# Designing a minibinder against an HK97 gp10 family phage protein, edit by edit

The target here is an HK97 gp10 family phage protein from *Mesorhizobium*; the sequence may cover just one domain of it.

Target sequence: MIDRLKALEAKLERMSKPSKTEIRGAVQKGADRIATLARSLVPVDEGDLKQSIRTEQGRHELAVDVKAGGKLTLRPVRAGITEPEYDYAAKVEYEKPFFYSSYRALKTSVQRDISKAIKTAAGLDAKK

The binder is a 64-residue minibinder with a short strand near its N-terminus followed by three helices.

Starting design: MISIKPASAEEILKLMLNDPEILKALRKNSKKWKEFLKEMKKEAKEDEKEAKKIAEEVEKILDE

This is the structural model for those sequences.
């Protein structure tokens, strides 16, 4: 009797605790998968662009960004000057998609994994 | 620079709103999940007006 009551109480507490950690883990994993695919698809002669592909923490705990470009891909608009500069990442993406195509290819799988993490955090993971 | 989010606050809230099993579990523990939703609304406030609206709708369902 006592063992069954204790098991029931543990189950109820697990169900009552939403977990940002579980949901954030799935979001981060999805971001990493997209970044990895984008690195594999980026044109091989674009080393700085490839190195610029990364995940970054967004404004809040569940916001994770996948980015390409930035400081590494800034170039002067004319030879021999330091400014103004432009970021060539978007031009490469337009000519030979590697970044948004990676997102589109993985989006459904990532959303499925996030939905599963939400169910787990809510205590609904079990078909028993 | 180009950027995407694998799941915005709006998309996460839509996953919760569109799954009856998740909503049922949220109702069982509504106080805790209302605190979570308030945090998400605060964190998403400047990003997406729509996410705030959806979170308010989920809170209303939880208050029944």
């Amino acid at each position: 009797m006592i063992d069954r009551l204790k098991a029931l109480e543990a189950k109820l507490e697990r169900m009552s605790k939403p977990s940002k950690t579980e949901i954030r883990g799935a979001v981060q994993k999805g971001a990493d998968r997209i970044a990895t695919l984008a690195r594999s698809l980026v044109p091989v002669d674009e080393g700085d662009l490839k190195q610029s592909i990364r995940t970054e923490q967004g404004r809040h705990e569940l916001a994770v960004d996948v980015k390409a470009g930035g400081k590494l891909t800034l170039r002067p608009v004319r030879a021999g000057i330091t400014e103004p500069e432009y970021d060539y990442a978007a031009k490469v993406e337009y000519e030979k998609p590697f970044f948004y195509s990676s997102y589109r290819a993985l989006k459904t799988s990532v959303q499925r994994d996030i939905s599963k993490a939400i169910k787990t955090a809510a205590g609904l993971d079990a078909k028993k | 620079m180009i950027s995407i989010k694998p799941a915005s606050a709006e998309e996460i809230l839509k996953l919760m709103l569109n799954d009856p099993e998740i909503l049922k579990a949220l109702r069982k523990n509504s106080k805790k999940w209302k605190e979570f939703l308030k945090e998400m609304k605060k964190e998403a406030k400047e990003d997406e007006k729509e996410a705030k609206k959806i979170a308010e709708e989920v809170e209303k369902i939880l208050d029944e």

The starting design had no reliably predicted pose, so there is no trustworthy account of which target residues it touched. It was the first baseline. Each step below tried a pair of edits on the best design so far, and the pair was kept only if it ranked higher. Nothing here has been tested at the bench: the structures and the outcomes are all model predictions.

## 1. I2->G + F36->T

I2 sits in the N-terminal strand and F36 in helix 3. Both are large and hydrophobic, though with no dependable pose their contacts were unknown.

Following I2->G + F36->T, this binder was predicted to bind the target more weakly, so the baseline stayed put. The new pose was no clearer, so contacts can't explain the drop. One plausible reading is that the pair simply removed too much greasy surface.

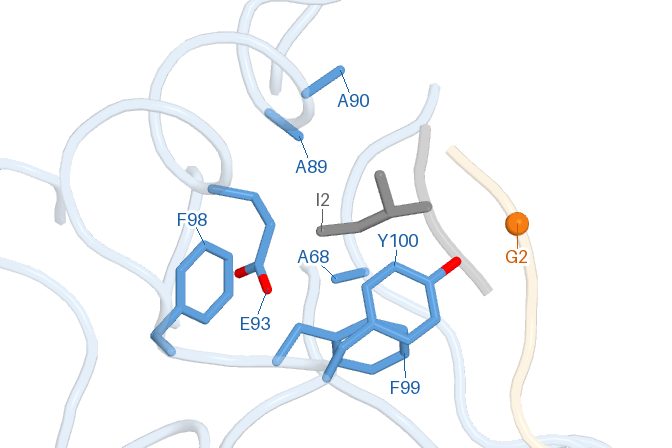
Close-up of I2->G, with the old side chain in gray, the new one in orange and target residues, including A68, E93, F99 and Y100, in blue. Throughout, dashed lines are the polar contacts of just the one model drawn; the text goes by what most predictions agree on, which may be fewer bonds.

## 2. I2->F + A7->R

Same strand position, this time with an aromatic ring, plus a long positive side chain in the loop before helix 1. The old contacts were still unknown.

The binder bearing I2->F + A7->R was predicted to underperform the running best, and it was dropped. Again there was no pose to trust, so the contacts give no reason, and the pair doesn't show which edit mattered.

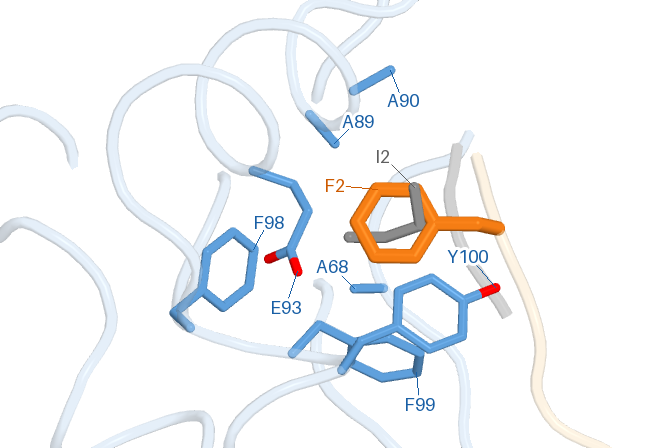
Close-up of I2->F, with target residues A68, A89, E93, F99 and Y100 among those drawn.

## 3. M16->E + E43->Q

M16 is in helix 1 and E43 in helix 3. One edit put a negative charge where a hydrophobic side chain had been; the other took a charge away. Neither old residue had a known contact.

With M16->E + E43->Q, predicted binding weakened, and the starting design remained the baseline. No dependable pose emerged here either, so the cause is open.

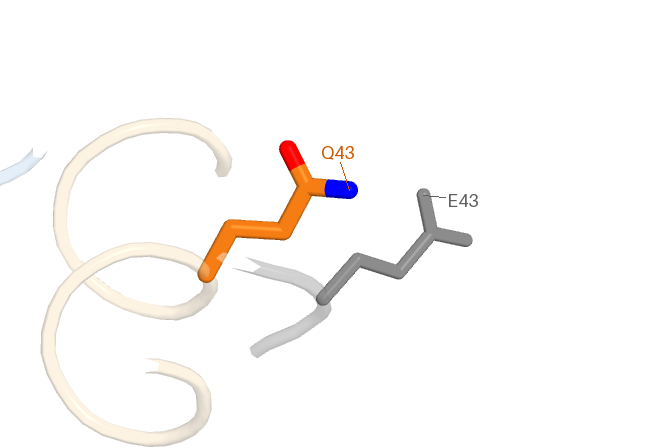
Close-up of E43->Q, with the old binder laid onto the new pose; no target residue is close enough to be drawn.

## 4. I2->Q + L26->M

This pair put a polar side chain in the strand and swapped one hydrophobic residue for another in helix 2. What I2 and L26 had touched was unknown.

Checked I2->Q + L26->M in silico; it looked like a binder upgrade, and both edits were carried forward. There was now a pose to read. Q2 paired backbone to backbone with the target's A68 and lay against E93, F99 and Y100, while M26 came only marginally near A122. Glutamine can suit a spot that mixes a charge with aromatic rings, but the gain can't be pinned on either edit.

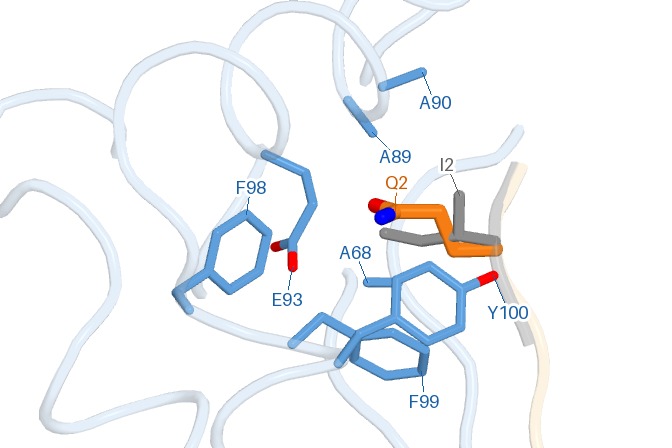
Close-up of I2->Q, with target residues A68, E93, F99 and Y100 among those drawn.

## 5. Q2->L + W33->Y

In the baseline, Q2 made the contacts just described. W33, in helix 3, was nestled against the target's S19, I23, A121 and A122.

Following Q2->L + W33->Y, this binder was predicted to bind the target far more weakly, so Q2 and W33 stayed. The dependable pose was gone, leaving no new contacts to compare. Tyrosine is smaller and more polar than tryptophan, which may have cost some hydrophobic contact, but the leucine could equally be involved.

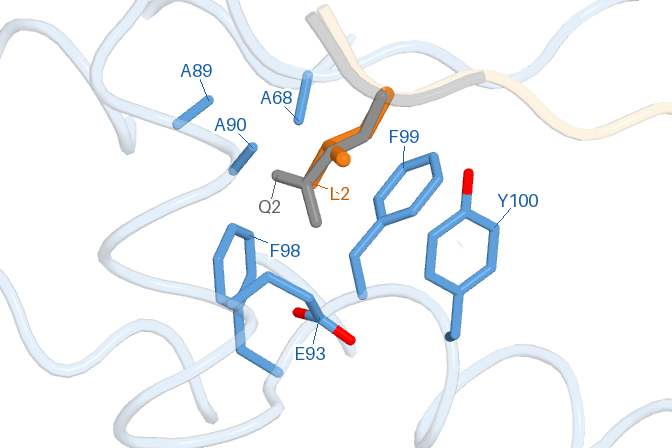
Close-up of Q2->L, with target residues A68, E93, F99 and Y100 among those drawn.

## 6. L15->N + E43->L

L15, in helix 1, rested on the target's I114 and I118. E43, in helix 3, sat against H60.

The binder bearing L15->N + E43->L was predicted to underperform the running best, and the baseline was unchanged. N15 had only marginal contact with Q111 and S115. L43 touched H60 and L62, and its backbone hydrogen-bonded to H60. Nearby, the binder's D47 traded its salt bridge with R59 for a hydrogen bond to H60. A likely factor is the polar asparagine giving up the two isoleucines, though the lost salt bridge may also count.

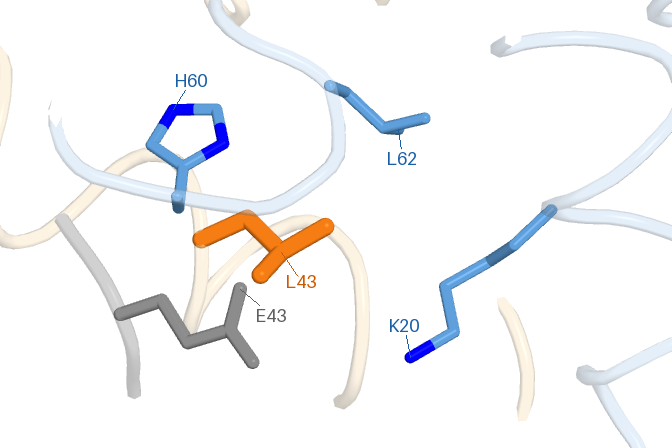
Close-up of E43->L, with the old binder laid onto the new pose and target residues K20, H60 and L62 drawn.

## 7. M1->Q + Q2->M

M1 lay along the target's K67, G69 and G70, with its backbone hydrogen-bonded to D87. Q2 still paired with A68 and touched E93, F99 and Y100.

With M1->Q + Q2->M, predicted binding improved, and both edits joined the baseline. Q1 kept the backbone bond to D87 and the contact with G69, and its side chain added a hydrogen bond to R54. M2 kept the A68 pairing and also reached A89 and F98. The pair plausibly helped by putting a polar group near an arginine and a hydrophobic one near the aromatics, but the two effects weren't separated.

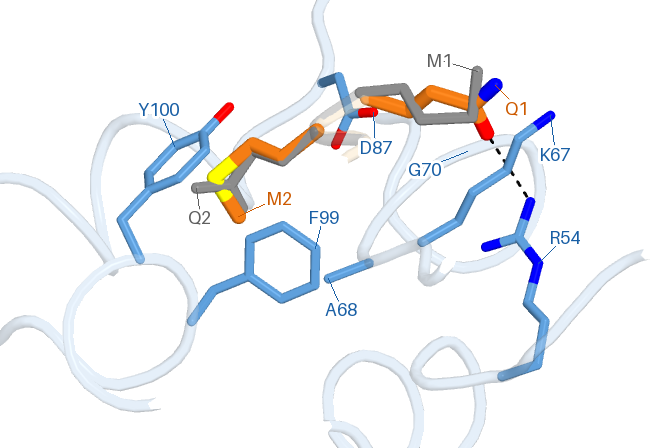
Close-up of Q2->M and M1->Q, with target residues R54, K67, A68, D87, F99 and Y100 among those drawn.

## 8. I4->Q + I12->K

I4, in the strand, sat among the target's I34, V66, F99, Y100 and Y103 and paired backbone to backbone with V66. I12, in helix 1, had marginal contact with I23, V27, L62, I114 and I118.

Checked I4->Q + I12->K in silico; it looked like a severe binder downgrade, and neither edit was kept. The confident pose disappeared. Both positions faced mostly hydrophobic residues, so a polar group and a charge there probably carried a burial cost.

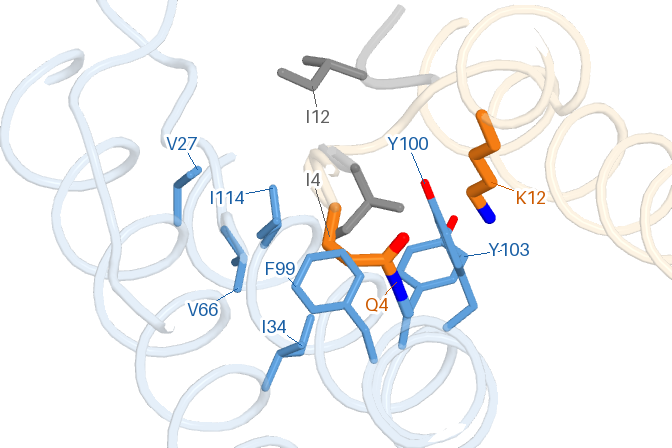
Close-up of I4->Q and I12->K, with target residues V27, I34, V66, F99, Y100, Y103 and I114 drawn.

## 9. S3->A + P6->L

S3, in the strand, lay against the target's K67. P6, in the following loop, sat on G30 and A31.

Following S3->A + P6->L, this binder was predicted to bind the target far more weakly, so the baseline held. A3 still touched K67. L6 reached A31, I34 and V110, and its backbone paired with V64. The binder's A7 also gained contacts with V27 and H60. Against that, I4 lost I34 and V66, and E11 lost its salt bridge with K107. The bulkier leucine may have displaced good neighbors.

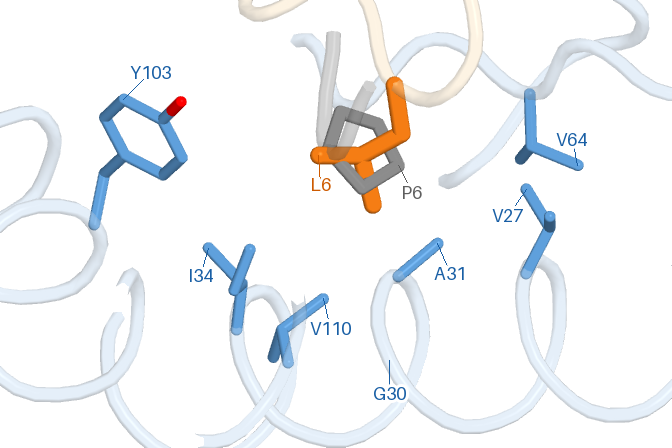
Close-up of P6->L, with target residues V27, G30, A31, I34, V64, Y103 and V110 drawn.

## 10. E43->F + D47->F

E43 was against H60, and D47, in the loop after helix 3, formed a salt bridge with the target's R59.

The binder bearing E43->F + D47->F was predicted to underperform the running best by a wide margin, and both acids stayed. No reliable pose survived. Phenylalanine can't form a salt bridge with R59, which is a reasonable suspect, though not an isolated one.

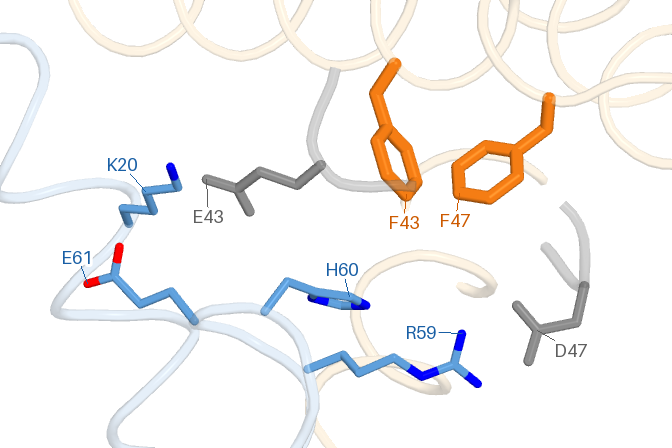
Close-up of E43->F and D47->F, with the variant laid onto the earlier design's pose and target residues K20, R59, H60 and E61 drawn.

## 11. Q1->E + D47->Q

Q1 hydrogen-bonded to R54, touched G69 and held D87 through its backbone. D47 had its salt bridge with R59.

With Q1->E + D47->Q, predicted binding weakened sharply, and the baseline didn't move. E1 looked good on paper, forming salt bridges with R54 and K67 and keeping D87. Q47, however, had no lasting target contact. Farther off, K32 lost a hydrogen bond to S19 and W33 lost I23. Uncharged glutamine giving up R59 fits the drop, but doesn't obviously account for its size.

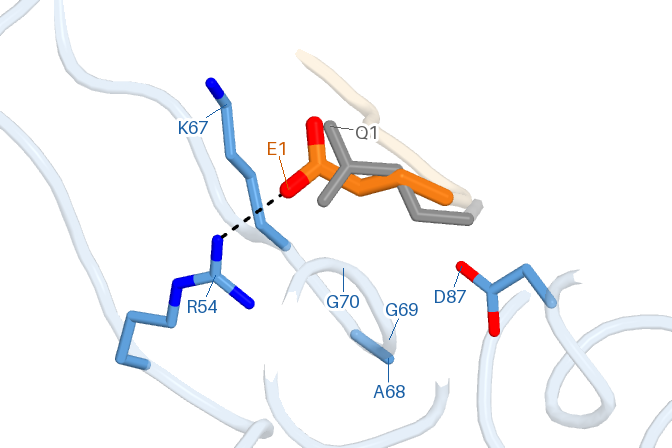
Close-up of Q1->E, with target residues R54, K67, A68, G69, G70 and D87 drawn.

## 12. D19->E + E43->A

D19, in the loop between helices 1 and 2, formed a salt bridge with the target's K119. E43 sat against H60.

Checked D19->E + E43->A in silico; it looked like a major binder downgrade, and neither edit went forward. E19 kept the salt bridge, while the small A43 only grazed H60. I12 gained I23, but P6 lost G30 and E11 lost its salt bridge with K107. Losing side-chain reach at position 43 may have contributed; the contacts don't settle it.

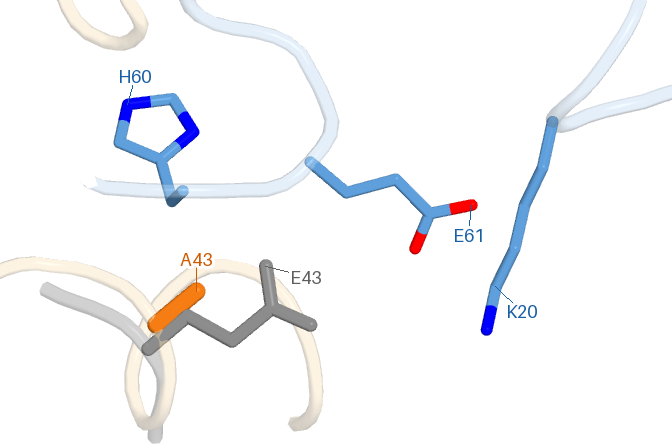
Close-up of E43->A, with target residues K20, H60 and E61 drawn.

## 13. M26->E + E39->Q

M26, in helix 2, was only marginally near A122. E39, in helix 3, formed a salt bridge with the target's K20.

Following M26->E + E39->Q, this binder was predicted to bind the target far more weakly, so M26 and E39 remained. There was no dependable pose left to inspect. Neutral glutamine can't keep a salt bridge with K20, which may be part of the story.

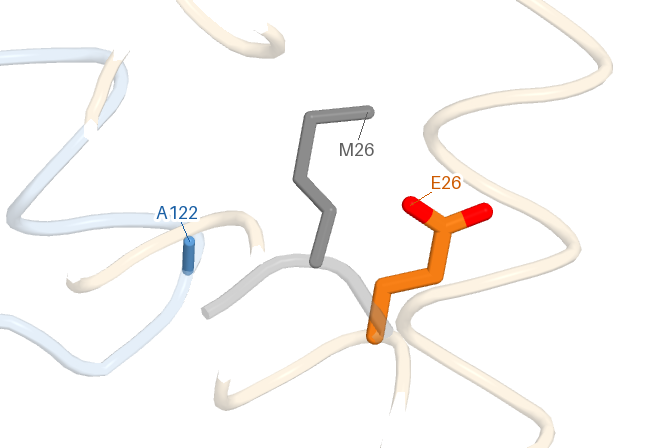
Close-up of M26->E, with the variant laid onto the earlier design's pose and target residue A122 drawn.

## 14. M16->Y + A25->Y

M16, in helix 1, leaned on the target's I118. A25, in helix 2, sat against A122 and L124.

The binder bearing M16->Y + A25->Y was predicted to fall well short of the running best, and the baseline stood. The pose was no longer reliable. Tyrosine is far larger than alanine, so crowding near A122 and L124 is a fair guess.

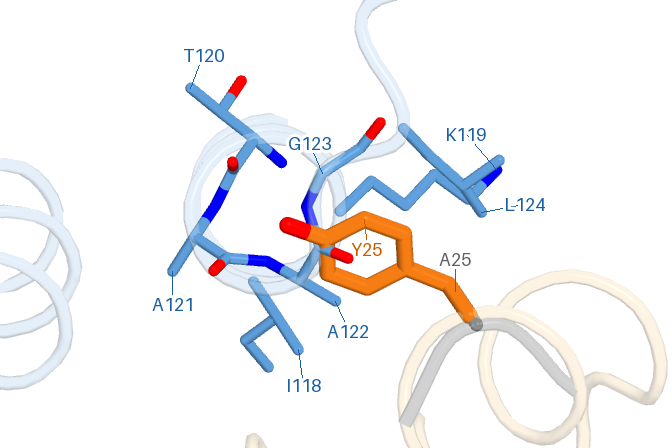
Close-up of A25->Y, with the variant laid onto the earlier design's pose and target residues I118 through L124 drawn.

## 15. L15->A + F36->R

L15 rested on I114 and I118. F36, in helix 3, touched K20, I23 and L62.

With L15->A + F36->R, predicted binding weakened greatly, and both old residues were retained. Again, no trustworthy pose remained. The pair swapped two sizeable hydrophobic side chains for a small one and a positive one, and arginine would be a poor match for nearby K20.

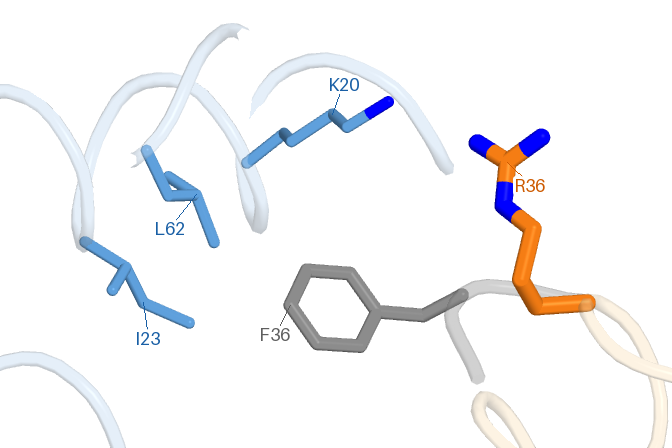
Close-up of F36->R, with the variant laid onto the earlier design's pose and target residues K20, I23 and L62 drawn.

## 16. Q1->E + E11->K

Q1 had its contacts with R54, G69 and D87. E11, in helix 1, formed a salt bridge with the target's K107.

Checked Q1->E + E11->K in silico; it looked like a steep binder downgrade, and the baseline was kept. The confident pose vanished. Lysine at position 11 would set positive against positive at K107, a likely contributor.

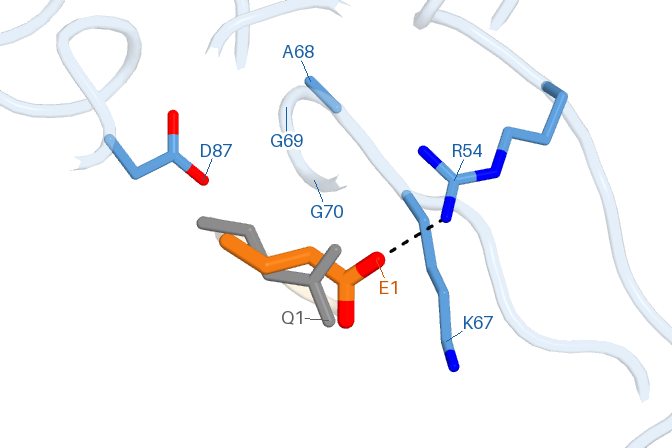
Close-up of Q1->E, with target residues R54, K67, A68, G69, G70 and D87 drawn.

## 17. A44->M + K45->F

Both positions are in the loop after helix 3. A44 had no lasting target contact, and K45 lay against the target's R59.

Following A44->M + K45->F, this binder was predicted to bind the target more strongly, and both edits were carried forward. M44 still had no lasting contact, and F45 still lay against R59. Swapping a positive charge for an aromatic ring beside an arginine is a sensible explanation, but the contact list barely changed.

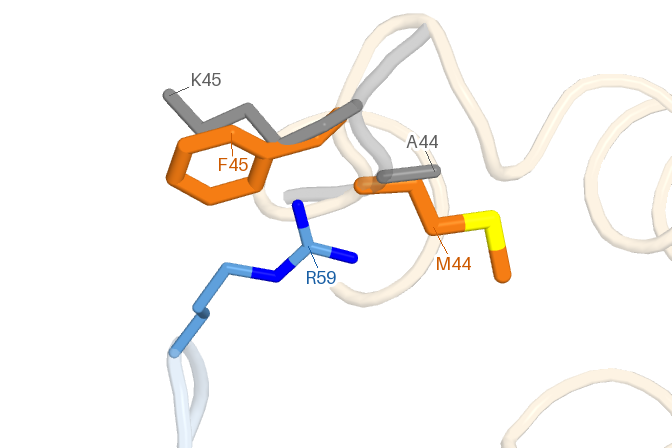
Close-up of K45->F and A44->M, with target residue R59 drawn.

## 18. M2->I + A9->L

M2 paired with A68 and touched A89, E93, F98, F99 and Y100. A9, in helix 1, had only a marginal contact with H60.

The binder bearing M2->I + A9->L was predicted to outperform the running best, and it became the baseline. I2, the starting residue again, kept the A68 pairing and touched A68, A90, E93 and F99. L9 now sat squarely against H60 and L62, and E43's side chain hydrogen-bonded to the backbone of E61. The larger hydrophobic at position 9 probably helped, though the edits weren't split.

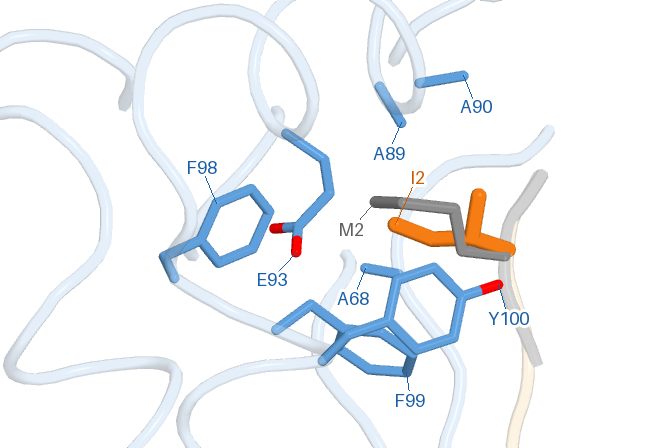
Close-up of M2->I, with target residues A68, A89, A90, E93, F98, F99 and Y100 drawn.

## 19. I2->F + P6->V

I2 had the contacts just listed. P6 now sat against G30, A31, I34 and V66.

With I2->F + P6->V, predicted binding weakened, and the pair was rejected. F2 kept the A68 pairing and most of its surroundings. V6 touched V27 and A31, and its backbone paired with V64. But I4 lost I34 and V66, K5 lost its salt bridge with D65, and E39 ended up near E13, a like charge. The lost contacts plausibly outweighed the new ones.

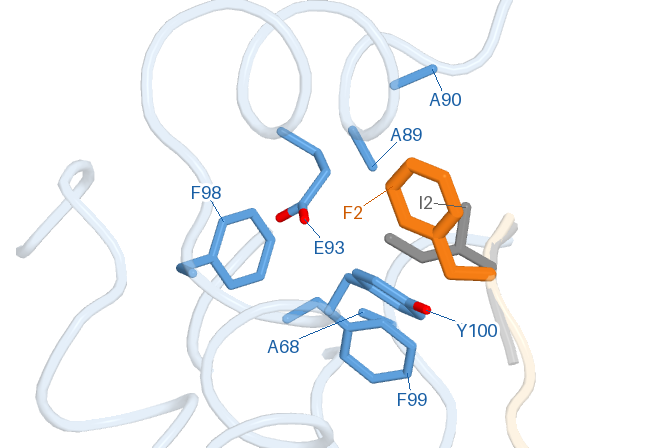
Close-up of I2->F, with target residues A68, A89, A90, E93, F98, F99 and Y100 drawn.

## The overall best

The best design was the one from step 18. It differs from the start by M1->Q, A9->L, L26->M, A44->M and K45->F, with isoleucine back at position 2. It ranked far better than the start, with a confidently predicted interface.

Final design: QISIKPASLEEILKLMLNDPEILKAMRKNSKKWKEFLKEMKKEMFEDEKEAKKIAEEVEKILDE

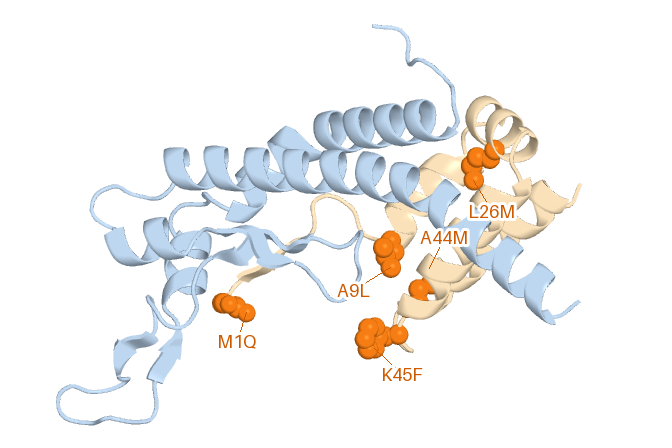
The whole final complex, with the target in pale blue, the binder in pale orange and the side chains that differ from the start as orange spheres.

## What this target wants from a binder

The predictions favor a strand that pairs with the target's A68 and V66, hydrophobic side chains on the helices, and acids facing the target's basic residues. Since every step changed two residues, treat each lesson as a lean.

In the strand, keep I4 among I34, V66 and the aromatics. Position 2 is harder to read: glutamine, methionine and isoleucine each appeared in a winning pair, while glycine, leucine and phenylalanine appeared only in losing ones. Keep P6 too. Leucine and valine there each came with I4 losing I34 and V66.

On the helices, L9, L15, M16, W33 and F36 supply hydrophobic contact. Every replacement tried at 15, 16, 33 and 36 was in a losing pair, so avoid shrinking them or making them polar or charged. Keep A25 small, since the one bulky replacement tried there lost along with its partner.

For charge, E11 faces K107, D19 faces K119, and D47 and E48 face R59. Avoid neutralizing or reversing these. E43 is worth keeping near H60 and E61, as all four replacements lost, always in company. More negative charge isn't automatically better, though: Q1->E lost twice, once despite new salt bridges. Near R59, phenylalanine at 45 looks preferable to lysine, with the caveat that it arrived together with M44.